Our target is an antibiotic biosynthesis monooxygenase from Alphaproteobacteria. The site we care about combines a helical stretch, the strands beside it and nearby loops. Facing it is a minibinder of 93 residues.

Target sequence: MYIAMNRFKVIKGMEAEFEEVWRNRPRNLHEMEGYVSFNLLKGATAEDHTLYSSHTVWQTQENFVAWTKSQQFRDSHKGAGDRKPMFLGHPNFEGFESVEGVG

Starting binder: MRKLTKKESYEYAKEIAEILNEEKEDDVDEFMVVNLIQISAMLAGGKATPIQIKEEIPEKLKEERAVAELEGNVLTEQVRLGKKVYEMKIELQ

Predicted starting complex, target first:
């Protein structure tokens, strides 16, 4: 399996607003071949931010790559999410492949 | 995870640039741009610079929103959004 994580350093005090944007954002991931699951994860609070990550699971890396080129990808990134900053800097993307026989 | 070859990395970056160039101005935002550039670097598996944000627009980005160039082993991706240019350089192995 391939796991895509996109990390956000959410400005302290904007957690509820950030979560609401994601709660209301249309996601067409279920239309994509090899989609398994999606979750928004809340992490620890640091000095100037709270860490969040999207967590998307795909059957294969090729399924993920096809998604990055899709209209569904672009549609999920459109909208009012950029009208005011809710996180420090820019998001940080990380990808992981499950290790065979571990898990 | 399978790392893209040098050729595949350049082809992915060019395809992303073509997609961004075909989108309407209002349909491209910073989140989309940053994510696509970071995904390109991660798939390539090379040594990437942090994303640089520049306010000087080079001539090639006056006609196109996005450009991907490979010179030797260095893949450069640049995307203009408003008055800013988002740039990443990836040293491919």
């Amino acid at each position: 399996m391939y796991i895509a994580m996109n990390r956000f350093k959410v400005i302290k005090g904007m957690e509820a607003e950030f979560e609401e944007v994601w709660r209301n954002r249309p996601r067409n991931l279920h239309e994509m071949e090899g989609y398994v699951s999606f979750n928004l994860l809340k992490g620890a609070t640091a000095e100037d931010h709270t860490l969040y990550s999207s967590h998307t699971v795909w059957q294969t890396q090729e399924n993920f790559v096809a998604w990055t080129k899709s209209q569904q990808f672009r549609d999920s990134h459109k909208g009012a999410g950029d009208r005011k900053p809710m996180f420090l800097g820019h998001p940080n993307f990380e990808g992981f492949e499950s290790v065979e026989g571990v898990g | 995870m399978r790392k893209l070859t040098k050729k595949e990395s350049y082809e992915y970056a060019k395809e992303i640039a073509e997609i961004l160039n075909e989108e309407k101005e209002d349909d491209v935002d910073e989140f989309m741009v940053v994510n696509l550039i970071q995904i390109s670097a991660m798939l390539a598996g090379g040594k990437a610079t942090p994303i640089q944000i520049k306010e000087e627009i080079p001539e090639k980005l006056k006609e196109e929103r996005a450009v991907a160039e490979l010179e030797g082993n260095v893949l450069t991706e640049q995307v203009r959004l408003g008055k800013k240019v988002y740039e990443m350089k990836i040293e491919l192995q």

The binder's first helix lies along the target's V65, T68 and K69. Its second helix meets the target's aromatic F64, F73 and F93 and the histidines H77 and H90, while its N-terminus reaches the target's Y2 and E97.

All the structures and effects you will see come from computation, with nothing measured at the bench. Each mutant is made by editing the template, meaning the best binder so far, and is compared with it.

## Mutant 1: L43->I + I51->T

We begin with the binder's L43, which rests against the target's V65 from the second helix, and I51, a loop residue that grazes the target's H90. We annotate this pair as predicted to reduce affinity.

The new isoleucine hardly reaches V65, and the threonine has no lasting contact. Looser hydrophobic packing is a plausible cause, though this mutant cannot separate the two edits. We keep the starting design.

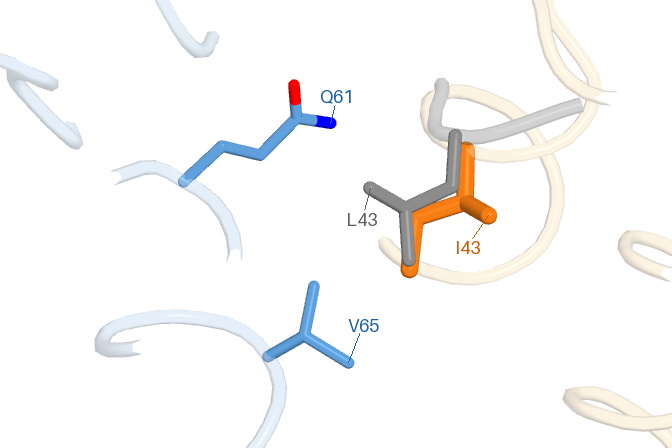
L43->I beside the target's Q61 and V65, with the old side chain in gray, the new one in orange and target residues in blue. Dashes in these pictures mark polar contacts in a single prediction; the text follows the consensus of the predictions, so the two can differ.

## Mutant 2: L4->F + I37->M

Neither the binder's L4, in the N-terminal loop, nor I37, in the second helix, has a regular partner on the target. All told, this variant is predicted to bind more strongly.

F4 now lies against the target's V65, while M37 still makes no stable contact. The larger ring may cover hydrophobic surface that leucine leaves open, although the credit belongs to the pair. The binder's Q38 loses a hydrogen bond to the target's H90 along the way. Both edits enter the template.

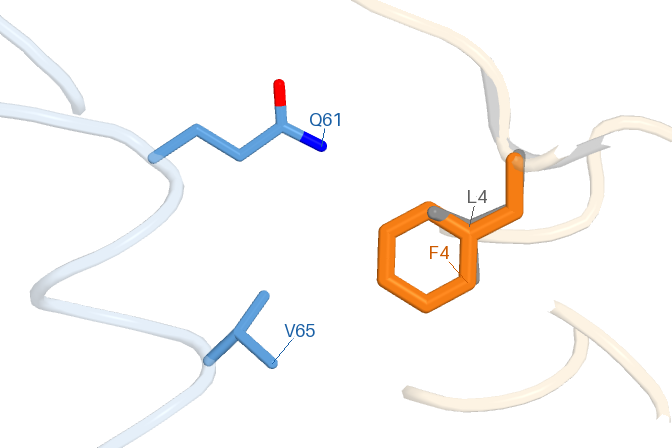
L4->F with the target's Q61 and V65.

## Mutant 3: R2->L + I53->L

The binder's R2 makes a backbone hydrogen bond to the target's Q61, and I53, on a strand, just brushes the target's H90. Relative to the template, the prediction is that this mutant binds about the same.

L2 keeps the backbone bond, as you might expect, and leans on the target's Y2. L53 loses touch with the target. Meanwhile the binder's M1 gives up Y2 and its bond to the target's E97, so gains and losses may cancel. Neither edit is kept.

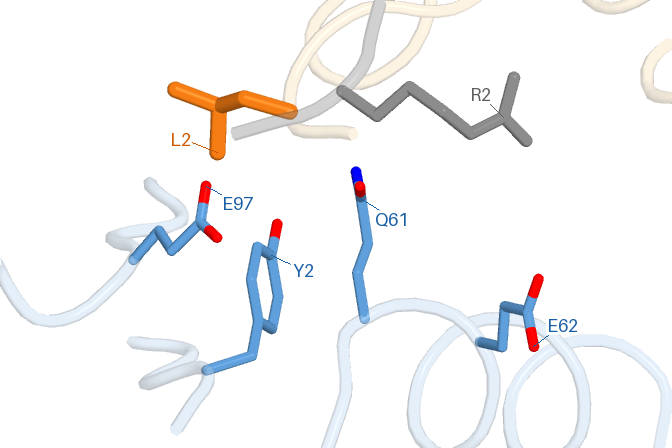
R2->L among the target's Y2, Q61, E62 and E97.

## Mutant 4: L43->I

Now we take the binder's L43 by itself, still seated against the target's V65. Put simply, this edit is predicted to make the binder stick far less tightly.

Isoleucine still touches V65, but the binder shifts position, and its M1 and R2 lose their hold on the target's Y2, E97 and Q61. Isoleucine branches closer to the backbone than leucine, and that shape may fit poorly here, which would also account for the first mutant. Leucine stays.

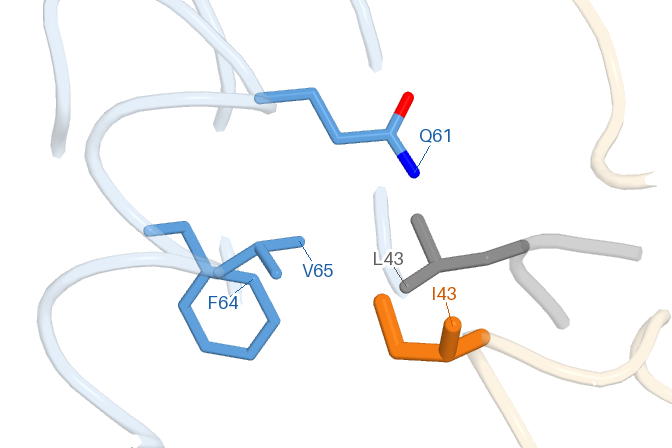
L43->I near the target's Q61, F64 and V65.

## Mutant 5: E23->Y + I39->K

The binder's E23, in a loop, forms a salt bridge with the target's R74. I39, in the second helix, nestles among the target's F64, T68, F73 and F93. Our annotation is a large predicted loss of affinity.

Y23 touches R74 without the salt bridge, and K39 retains only F64 and F93. The binder's I19 and M32 also let go of R74. Putting a charge among aromatic rings, away from water, is a likely cost, but the tyrosine may contribute too. We discard both edits.

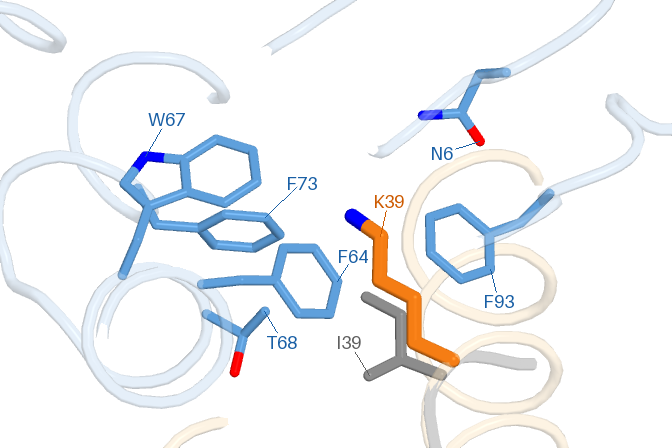
I39->K surrounded by the target's N6, F64, W67, T68, F73 and F93.

## Mutant 6: Y12->E

From the first helix, the binder's Y12 covers the target's V65 and K69 and hydrogen-bonds to T68. Taken as a whole, the glutamate variant is expected to bind more weakly.

E12 does gain a salt bridge with K69, but the V65 contact and the T68 bond are gone, and the binder's I39 parts from the target's F73. One ion pair apparently cannot replace a ring that offers both surface and a hydroxyl. The template keeps tyrosine.

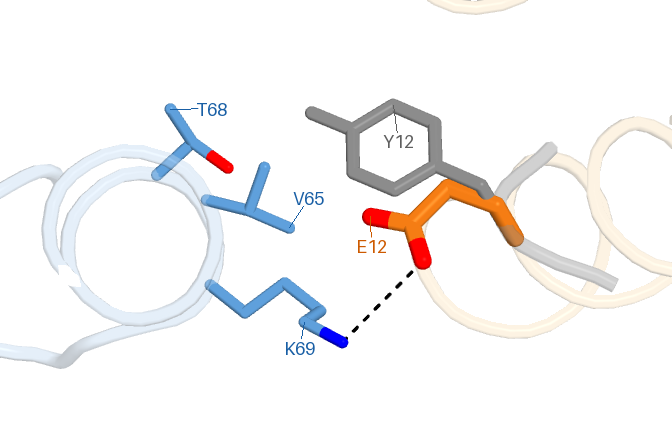
Y12->E facing the target's V65, T68 and K69.

## Mutant 7: E15->F + I39->L

The binder's E15, in the first helix, pairs its charge with the target's K69, and I39 again contacts the target's F64, T68, F73 and F93. Against the template, this mutant is modelled as binding much worse.

F15 lies along K69 but cannot form the salt bridge, and L39 misses F73. The neighbors suffer too, as the binder's Y12 leaves the target's V65 and its I19 leaves K69. Either the lost charge or the altered shape could be responsible. Neither edit goes forward.

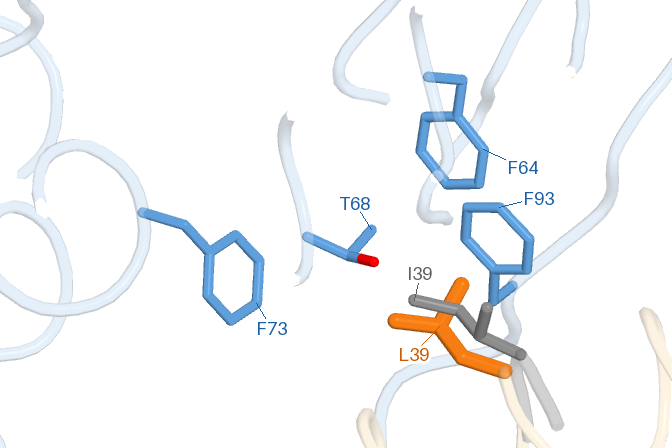
I39->L with the target's F64, T68, F73 and F93.

## Mutant 8: Q38->E

The binder's Q38, in the second helix, hydrogen-bonds to the backbone of the target's P91 and F93 and rests against F93. In plain terms, the edited binder is predicted to stick about as well as before.

Glutamate lacks glutamine's side-chain donor, and it only skims the target's H90, P91 and F93. New contacts elsewhere, including the binder's D29 bonding to the backbone of the target's G79, may make up the difference. We stay with glutamine.

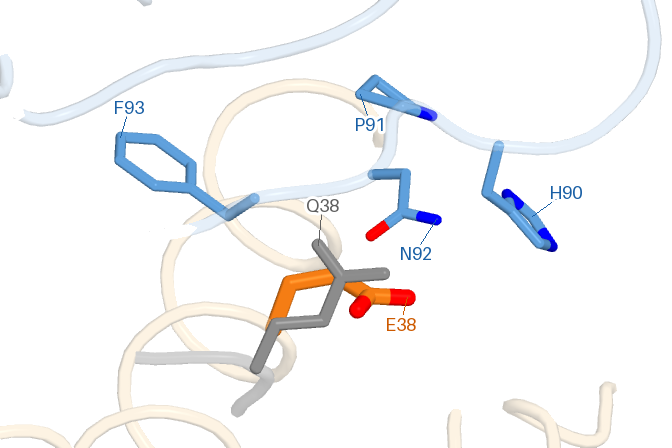
Q38->E alongside the target's H90, P91, N92 and F93.

## Mutant 9: F31->N

In the current template, the binder's F31, early in the second helix, touches the target's A80 and P91. This edit earns the annotation affinity-enhancing, as a prediction.

N31 keeps P91 and exchanges A80 for the target's F87, while the binder's M1 picks up the target's Q61. A smaller, polar side chain may sit more comfortably against these loops, though the contacts alone do not settle why. Asparagine joins the template.

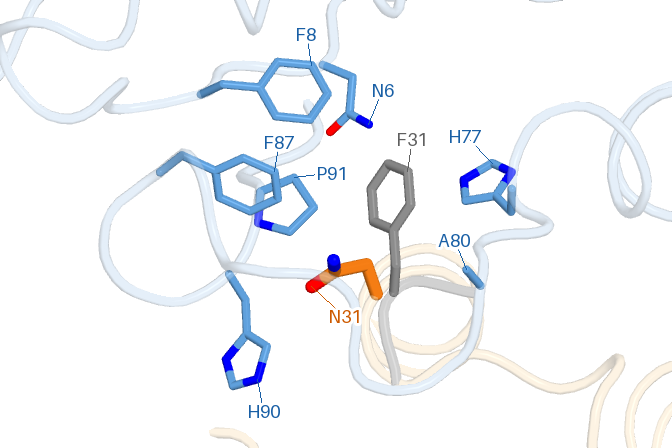
F31->N amid the target's N6, F8, H77, A80, F87, H90 and P91.

## Mutant 10: E23->Q + M42->S

The binder's E23 still has its salt bridge to the target's R74, and M42, in the second helix, spreads over the target's F64, F93, E94 and G95. All told, the computed result is stronger binding.

Q23 stays against R74 without the charge pairing, and S42 touches only F93. The binder's N31 also slips away from the target's F87 and P91. These thinner contacts do not explain the gain. Serine might relieve crowding, but we have neither edit alone to tell us. We carry both forward.

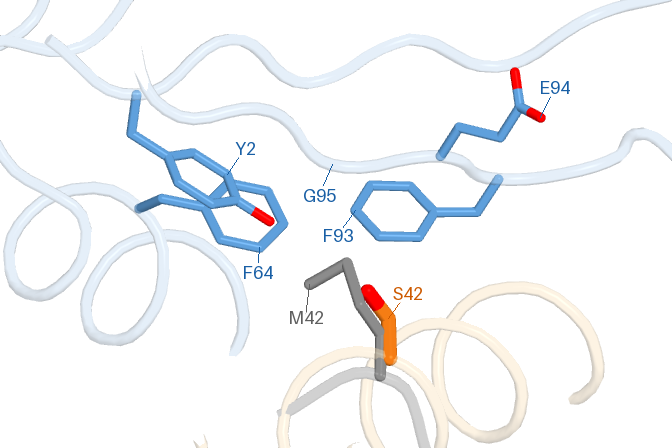
M42->S near the target's Y2, F64, F93, E94 and G95.

## Mutant 11: Y10->L + N31->D

The binder's Y10, in the first helix, has no regular target contact, and N31 now only grazes the target's H77, F87, H90 and P91. Compared with the template, predicted binding is about the same.

L10 remains out of the interface. D31 meets F87 and hydrogen-bonds to H90, with no evident benefit, perhaps because that bond only repays the cost of drawing a carboxylate out of water. The template stands.

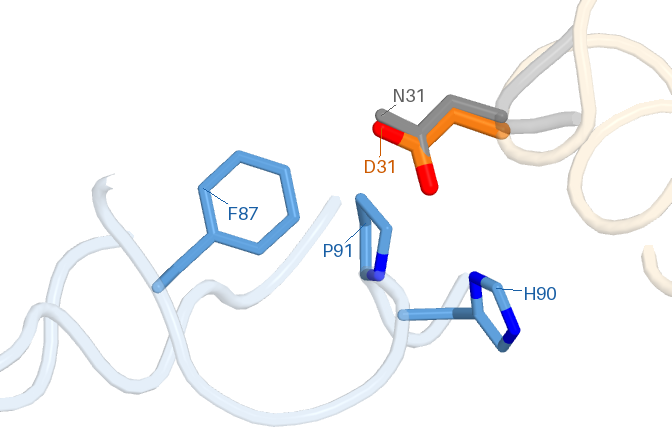
N31->D with the target's F87, H90 and P91.

## Mutant 12: D27->E

The binder's D27, in the loop between its first two helices, lies against the target's K78. Simply put, we expect this mutant to hold on much as before.

The longer glutamate makes only a glancing contact with K78, while the binder's D29 gains a bond to the backbone of the target's G81. This loop contact seems to matter little. Aspartate remains.

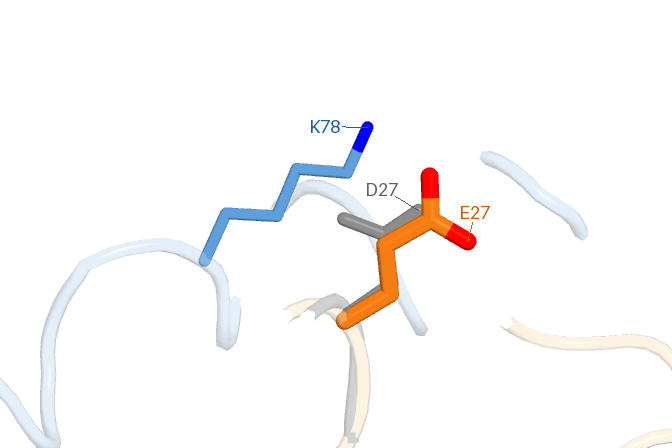
D27->E opposite the target's K78.

## Mutant 13: F4->Y

We return to the binder's F4, which sits against the target's V65. The predicted annotation here is affinity-neutral.

Tyrosine only brushes the target's Q61 and V65, and its hydroxyl finds no hydrogen bond across the interface. The binder's M32 takes up the target's F73 as I39 releases it, so the small rearrangements may balance. We retain phenylalanine.

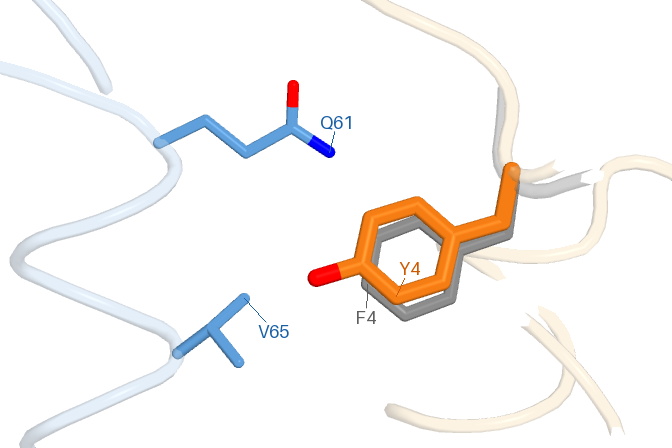
F4->Y beside the target's Q61 and V65.

## Mutant 14: E15->M + I16->M

The binder's E15 holds its salt bridge to the target's K69, and its helix neighbor I16 lightly touches the target's T68 and K69. On balance, this variant is predicted to bind more weakly.

M15 lies against K69 with no charge to offer, and M16 has no persistent contact. Both mutants that remove this salt bridge fare worse, which suggests it matters, although each carries a second edit. We leave both methionines behind.

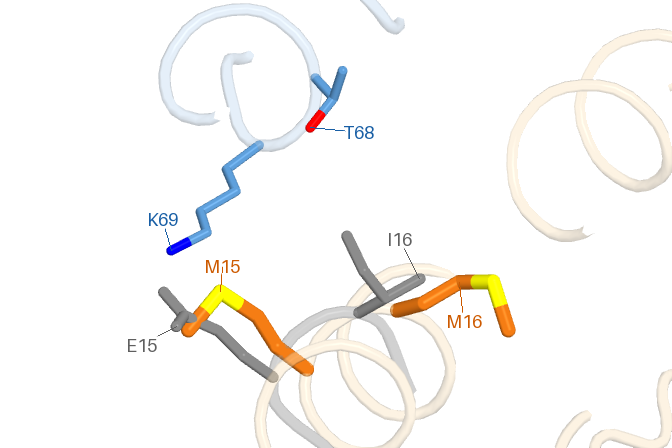
E15->M + I16->M with the target's T68 and K69.

## Mutant 15: M1->W + I39->M

The binder's M1 touches the target's Y2 and E97, with a backbone hydrogen bond to E97. I39 occupies its usual place among the target's F64, T68, F73 and F93. Relative to the template, this pair is computed to bind worse.

Both new residues keep all those partners, so the contacts do not explain the drop. Tryptophan's bulk or methionine's flexibility might carry a cost, but we cannot say which. The template is unchanged.

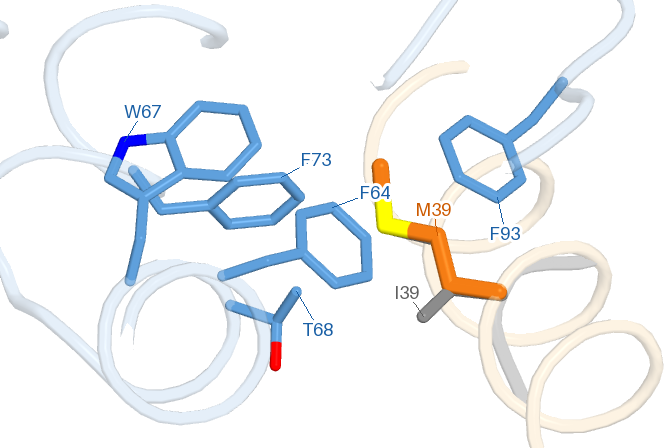
I39->M among the target's F64, W67, T68, F73 and F93.

## Mutant 16: R2->S + E30->N

The binder's R2 now has a salt bridge to the target's E62 as well as its backbone bond to Q61. E30, in the second helix, touches and hydrogen-bonds to the target's H90. Put simply, the prediction is that the binder sticks about as tightly as before.

S2 keeps the backbone bond and touches the target's E97, but the salt bridge goes. N30 leaves H90, and the binder's M1 loses the target's Y2 and its bond to E97. These interactions appear to add little overall. Neither edit is adopted.

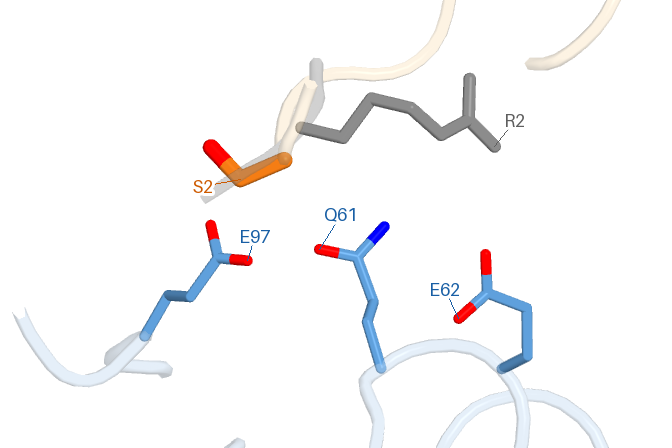
R2->S near the target's Q61, E62 and E97.

## Mutant 17: D27->N

Here again is the binder's D27, resting against the target's K78. We annotate the edit as having essentially no predicted effect on affinity.

Asparagine removes the charge and makes only faint contact with K78. Together with the glutamate result, this suggests that neither exact length nor charge is critical here. The template keeps D27.

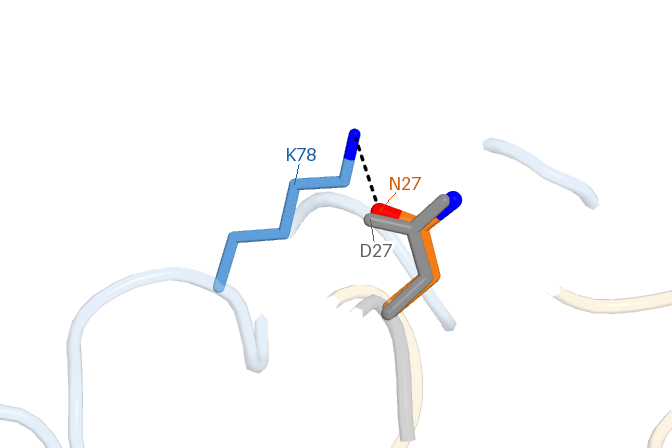
D27->N opposite the target's K78.

## What this target wants

The best design overall is mutant 10, carrying L4->F + E23->Q + F31->N + I37->M + M42->S. Its modelled interface is a confident one, and it is predicted to bind far better than the starting design.

Final binder: MRKFTKKESYEYAKEIAEILNEQKEDDVDENMVVNLMQISASLAGGKATPIQIKEEIPEKLKEERAVAELEGNVLTEQVRLGKKVYEMKIELQ

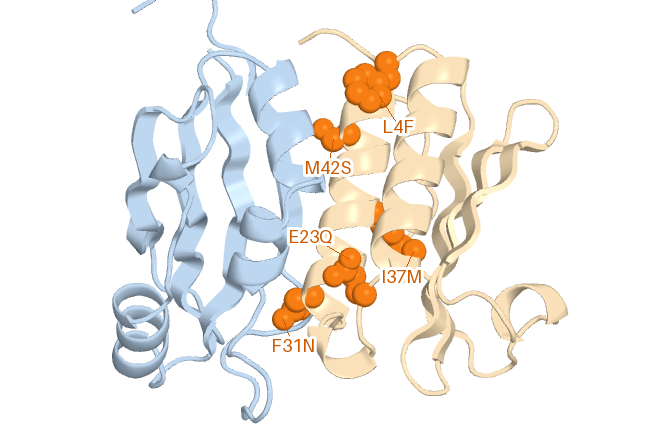
The whole final complex, with the target in pale blue, the binder in pale orange and side chains that differ from the start as orange spheres.

So what do the predictions favor? They favor well-fitted hydrophobic side chains over the target's V65 and its aromatic cluster. The clearest cases are the binder's L43, where even isoleucine is costly, and Y12, whose ring covers V65 while it bonds to the target's T68. They also favor isoleucine at binder position 39, among the target's F64, F73 and F93, and glutamate at 15, opposite the target's K69, though we only see those changed in paired edits. An aromatic ring at binder position 4 adds further cover for V65.

Elsewhere the predictions lean toward polar residues: asparagine or aspartate at binder position 31 and, as a pair, glutamine at 23 with serine at 42. Binder positions 2, 27, 30 and 38 tolerate the replacements we tried. They argue against putting a charge into the aromatic cluster, trading Y12 for a salt bridge, or assuming that one hydrophobic side chain can stand in for another.